The starting design is an antibody Fv modelled against a DUF3139 domain-containing protein from an unclassified Exiguobacterium. Its heavy chain lies along a target strand and reaches a nearby helix, while its light chain meets a loop. Structures and changes in binding alike are computed predictions here, not measurements.

Target: MKKRTFYTFTMLLVLTATVTGALTYKHSHYDEKQEFSKTIDTYLRESNYQQQILTREIMRDSKMGEYFAEVIFKDEPDNTYEIYEIGKGNFKVYGYKNGVEIINRNEAKYITYQE

Starting design: VH: EVQLVQSGAEVKKPGASVKVSCKASGYNFKNSLMYWVRQAPGQGLEWIGEIFPRFDTKNFNEKFKSRATLTVDTSTSTAYLELSSLRSEDTAVYYCARLGEDFYWGQGTLVTVSS VL: DIQMTQSPSSLSASVGDRVTITCKASQNVNSYVAWFQQKPGKAPKGLIRSTTSRQSGVPSRFSGSGSGTDFTLTISSLQPEDFATYYCQQLSANYSTFGQGTKVEIK

Binder residues carry H: or L: for the heavy or light chain, and target residues have no prefix. Numbering is sequential along each chain, not an antibody scheme.

In CDR-H1, H:Asn31 and H:Leu33 form backbone hydrogen bonds with Arg56 and Leu54. In CDR-H2, H:Phe55 nestles between the helix and the loop after it, while H:Arg54 and H:Glu50 form salt bridges with Asp41 and Lys74. L:Tyr32 rests against Pro77. Each trial is compared with the baseline, the best design so far.

What happens with H:T57V and H:K58T in CDR-H2?

Result: The modelled interface deteriorates. H:Thr57 originally hydrogen-bonds to the Gln50 backbone, while H:Lys58 only grazes Gln51. Valine has threonine's shape without its hydroxyl, which may explain the loss, but the variant cannot be placed reliably enough to check.

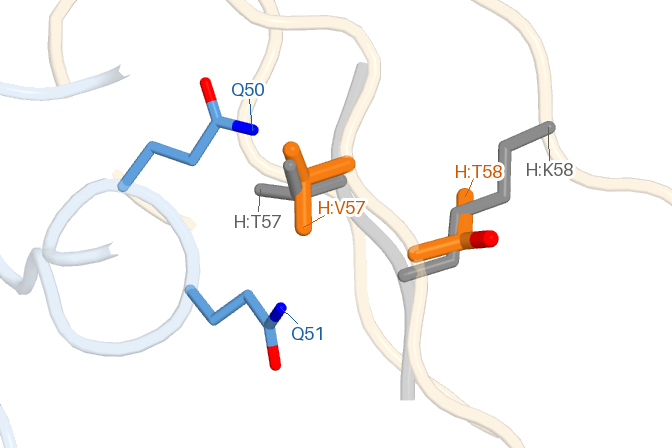
H:T57V and H:K58T beside Gln50 and Gln51, with old side chains gray, new ones orange and target residues blue. In every panel, a dashed line is a polar contact in that particular model; the text goes by what most predictions agree on, which may be fewer bonds.

How do H:R54Y and L:N30D fare?

Result: The pair is predicted to be damaging, and its binding geometry is uncertain. H:Arg54 pairs with Asp41, despite sitting near the like-charged Arg56, whereas L:Asn30 has no regular partner. Tyrosine's inability to form that salt bridge is the likelier cause.

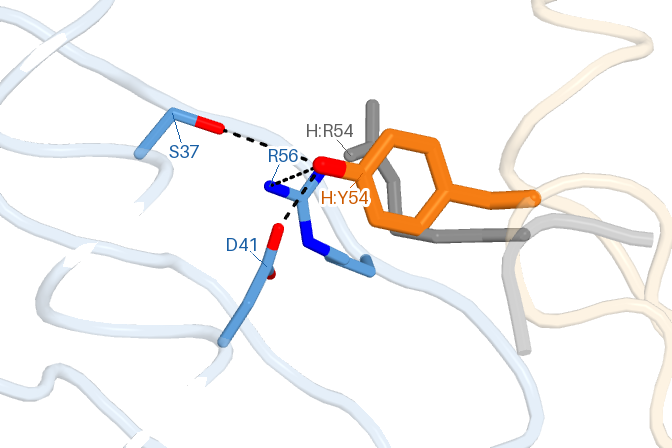
H:R54Y with Ser37, Asp41 and Arg56.

What does H:T57S do alone?

Result: It is predicted to be tolerated, and the baseline stays. Serine gives up packing against Gln51 but keeps the bond to the Gln50 backbone, and polar contacts with Glu57 and Asp78 appear elsewhere. The hydroxyl seems to matter more than the methyl group.

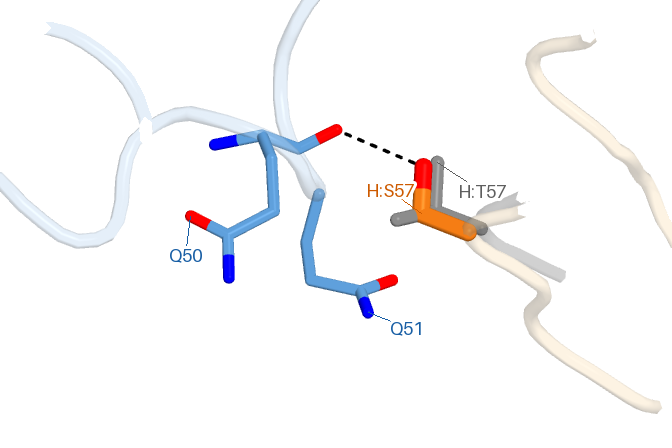
H:T57S beside Gln50 and Gln51.

What about H:N28M in CDR-H1?

Result: Predicted binding holds level, so the replacement is not kept. Methionine, like asparagine, only brushes Glu57. H:Asn31 picks up packing and a hydrogen bond with that glutamate, to no evident benefit.

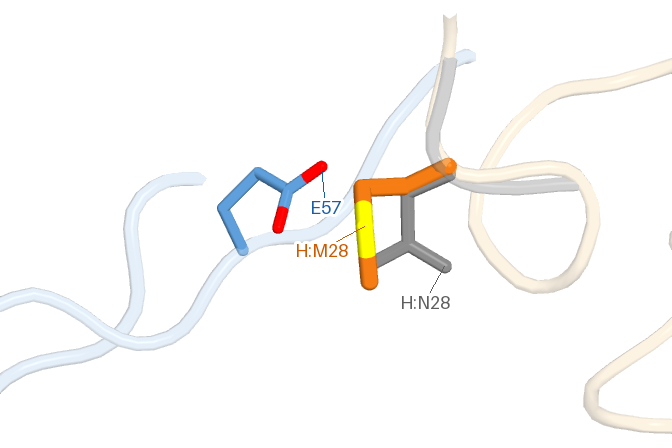
H:N28M near Glu57.

How does the interface respond to H:L33E?

Result: There is a large predicted loss, with no dependable model of the complex. Besides its backbone bond, H:Leu33 packs against Leu54 and Lys74. Glutamate might seem a match for that lysine, but it probably buries a charge where a hydrophobic side chain fits.

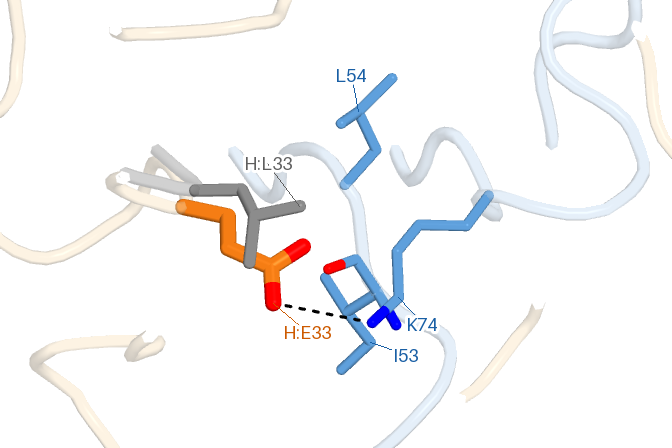
H:L33E among Ile53, Leu54 and Lys74.

What comes of combining H:N28S and H:N31D?

Result: The modelled interface improves, and both replacements enter the baseline. H:Asp31 keeps the backbone pairing and packing with Arg56, trading asparagine's additional hydrogen bond for a salt bridge. H:Ser28 loses a faint contact with Glu57. The new charge pair is the plausible source of the gain, though it is not tested alone.

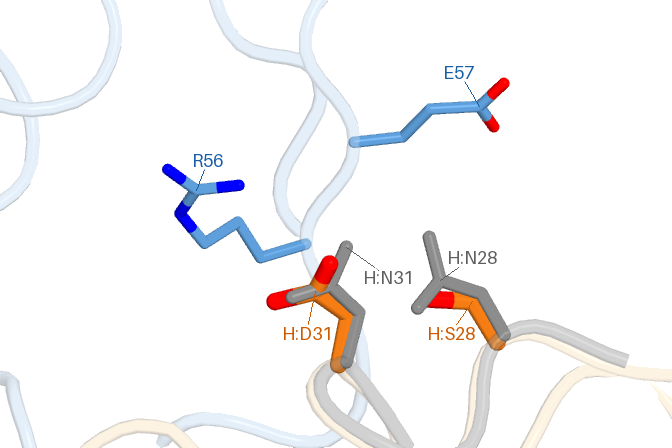
H:N31D and H:N28S with Arg56 and Glu57.

Where do H:D31L and H:R54Y lead?

Result: They are predicted to be severely damaging, leaving the binder's placement unresolved. Leucine and tyrosine cannot supply the salt bridges to Arg56 and Asp41, which suggests that bulk is a poor substitute for complementary charge here.

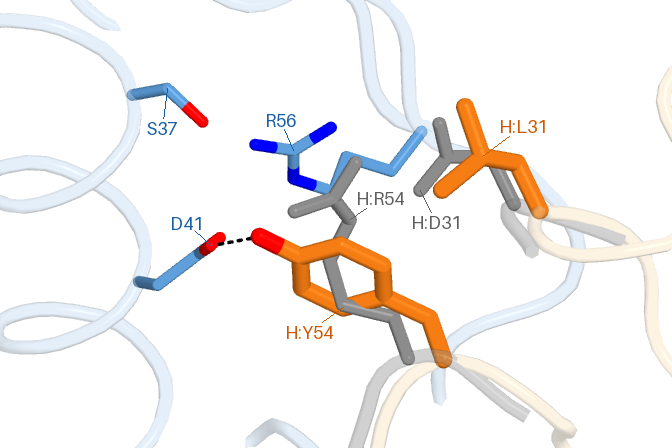
H:R54Y and H:D31L with Ser37, Asp41 and Arg56.

What if the light chain takes L:S31G and L:L91Y?

Result: The trial gives a predicted loss. L:Gly31 drops a marginal contact with Asp75, and L:Tyr91 packs against Pro77 where leucine skimmed Lys74. Contacts form elsewhere with Gln52, Asp75 and Glu76, but the L:Ala93 backbone loses its bond to Lys74. These mixed changes do not clearly explain the outcome.

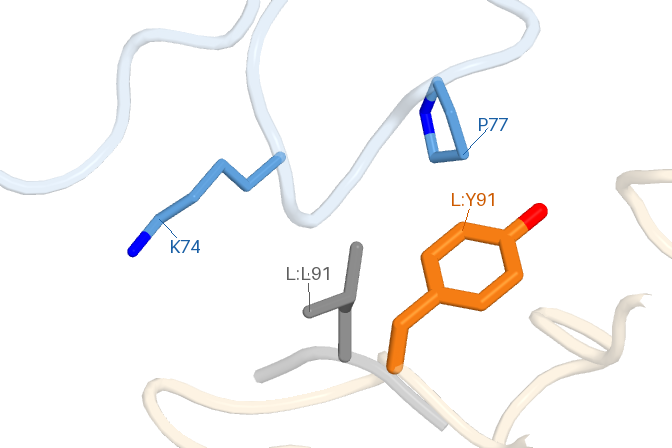
L:L91Y with Lys74 and Pro77.

What is the effect of H:S32F with L:Y32F?

Result: The pair is predicted to be advantageous and is carried forward. H:Ser32 hardly reaches Leu54 and Thr55, whereas H:Phe32 lies against Thr55. L:Phe32 keeps tyrosine's contact with Pro77. Better coverage of the strand by an aromatic ring is a reasonable explanation, although either replacement could contribute.

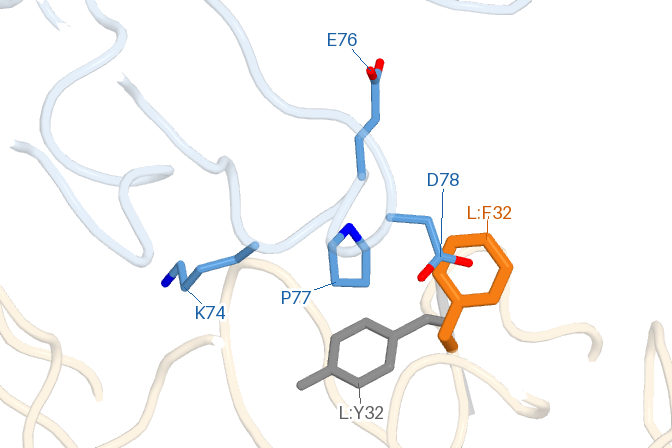
L:Y32F with Lys74, Glu76, Pro77 and Asp78.

How does the charge reversal H:E101K play out in CDR-H3?

Result: It brings a predicted gain and joins the baseline. Glutamate only grazes Ile72, but lysine packs against it and forms a salt bridge with Glu70. Its hydrocarbon stem and positive tip appear to suit this mixed patch. H:Phe32 also gains packing against Glu57.

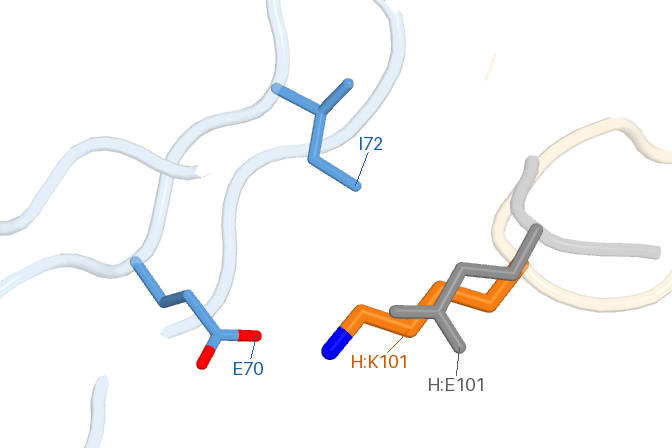
H:E101K with Glu70 and Ile72.

What follows from L:S31N?

Result: Predicted binding is essentially unchanged, and serine stays. Neither side chain holds a lasting contact with the target, so there is probably little at stake.

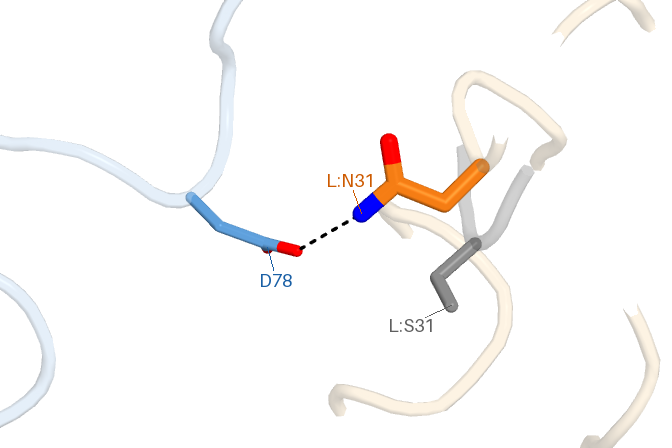
L:S31N near Asp78.

How does the design take H:F55N and L:F32Y?

Result: The modelled interface deteriorates sharply. H:Phe55 packs against Asp41, Leu44, Arg45, Gln50 and Ile53, while the small, polar asparagine scarcely reaches Gln50 and Ile53. H:Thr57 also loses its packing against Gln50. L:Tyr32 keeps Pro77 but lacks the contacts that phenylalanine now makes with Asp75 and Glu76. Since earlier baselines accommodate that tyrosine, removing the heavy-chain ring probably does most of the harm.

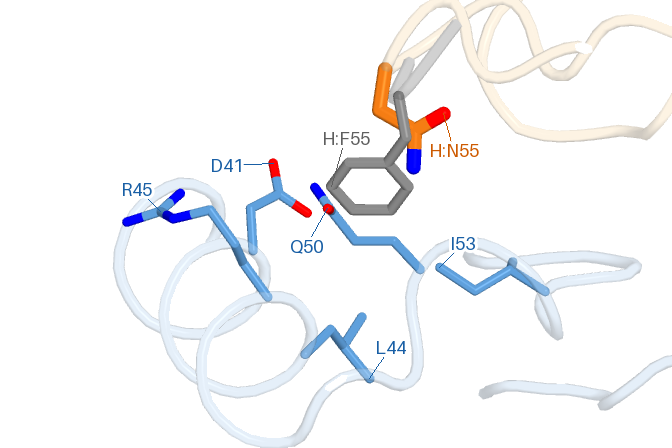
H:F55N among Asp41, Leu44, Arg45, Gln50 and Ile53.

What do H:D56V and H:K58T do together?

Result: They are predicted to be tolerated, leaving the baseline as it is. Neither H:Asp56 nor H:Val56 engages the target, and H:Thr58 brushes Gln51 as lysine does. This strengthens the suspicion that H:T57V causes the loss in the first trial.

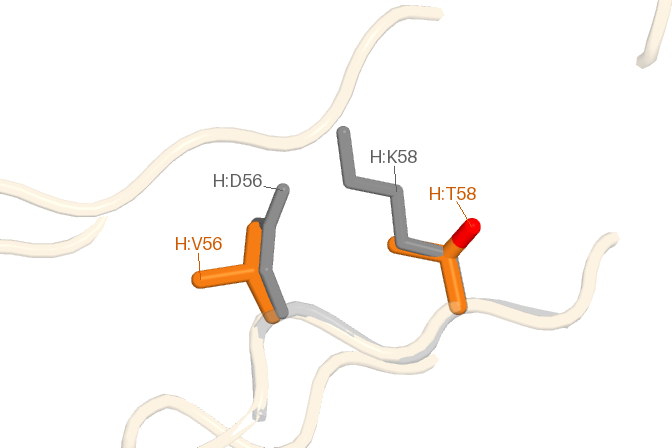
H:K58T and H:D56V, with no target residue close enough to draw.

And H:F32P combined with H:K101A?

Result: The predicted loss is large. Proline gives up the ring's packing against Thr55 and Glu57, and alanine reaches neither Glu70 nor Ile72. Both losses probably count, and proline may also constrain the loop that pairs with the target strand.

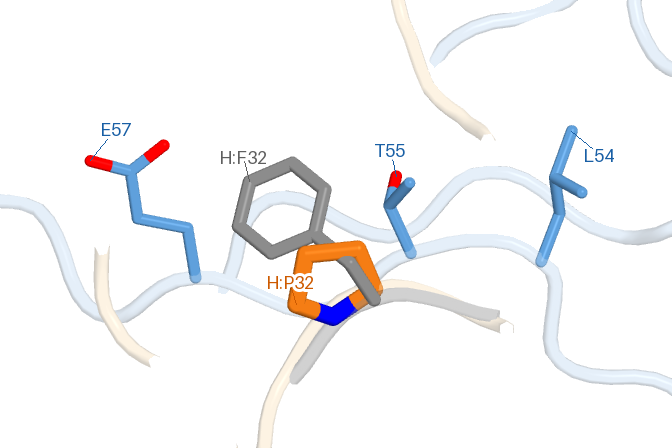
H:F32P with Leu54, Thr55 and Glu57.

How do H:F32Y and L:A93S compare with the baseline?

Result: The modelled interface is about as good, and neither is adopted. H:Tyr32 preserves the ring's packing and adds a hydrogen bond to Glu57, while L:Ser93 loses the backbone bond to Lys74. The effects may cancel, or both may be small.

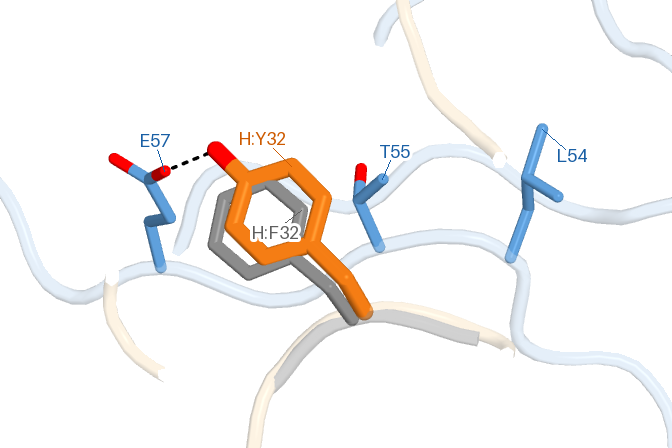
H:F32Y with Leu54, Thr55 and Glu57.

What about H:F32S and L:A93T at the same positions?

Result: This combination is predicted to be damaging. Serine only skims Leu54 and Thr55, and L:Thr93 grazes Lys74 without the backbone bond. The previous trial also loses that bond, so the missing ring is the stronger suspect.

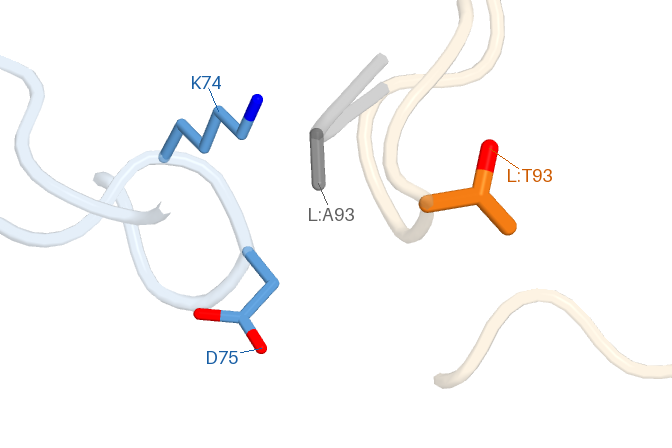
L:A93T beside Lys74 and Asp75.

What does H:F103V do in CDR-H3?

Result: There is no clear predicted change, and phenylalanine stays. Neither residue makes steady contact with the target, which probably explains why this ring is dispensable.

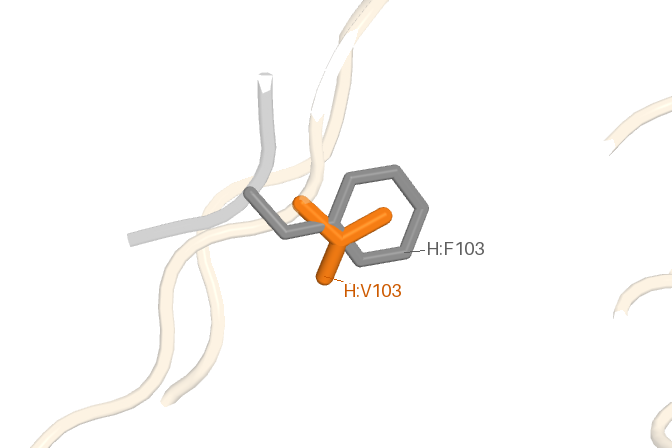
H:F103V, with no target residue near enough to show.

The best design carries H:N28S, H:N31D, H:S32F, H:E101K and L:Y32F. Its interface is modelled with confidence, and its predicted gain over the start is large.

Final design: VH: EVQLVQSGAEVKKPGASVKVSCKASGYSFKDFLMYWVRQAPGQGLEWIGEIFPRFDTKNFNEKFKSRATLTVDTSTSTAYLELSSLRSEDTAVYYCARLGKDFYWGQGTLVTVSS VL: DIQMTQSPSSLSASVGDRVTITCKASQNVNSFVAWFQQKPGKAPKGLIRSTTSRQSGVPSRFSGSGSGTDFTLTISSLQPEDFATYYCQQLSANYSTFGQGTKVEIK

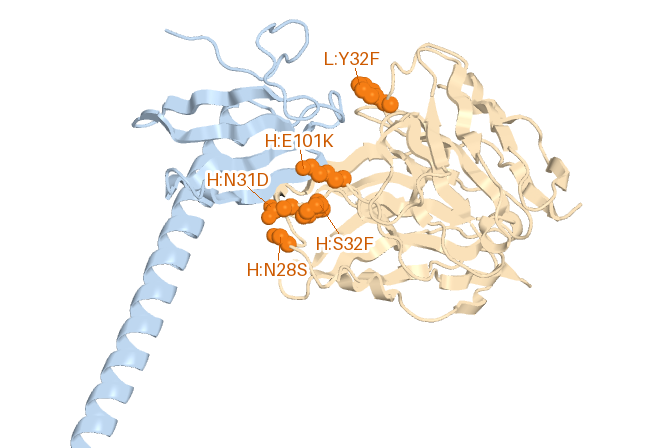
The final complex, with the target pale blue, the binder pale orange and side chains that differ from the start as orange spheres.

Against this target, the predictions favor a CDR-H1 that pairs with the strand backbone and complements its side chains: aspartate at H:31 for Arg56, phenylalanine or tyrosine at H:32 over Thr55 and Glu57, and hydrophobic leucine at H:33 against Leu54. They also favor arginine at H:54 for Asp41, an aromatic ring at H:55 against the helix, a small hydroxyl side chain at H:57 for the Gln50 backbone, and lysine at H:101 for Glu70 and Ile72. The evidence is most direct at H:33 and H:101, where single replacements shift the outcome.

H:Glu50, H:Phe52, H:Leu99 and L:Ser50 also contact the target but are untested, and the best model has L:Phe32 and L:Ala93 against the loop from Lys74 to Pro77. The predictions argue against an acid at H:33, removing the rings at H:32 or H:55, and replacing salt-bridge partners with neutral residues. They show little to gain from the replacements tried at positions that hardly reach the target.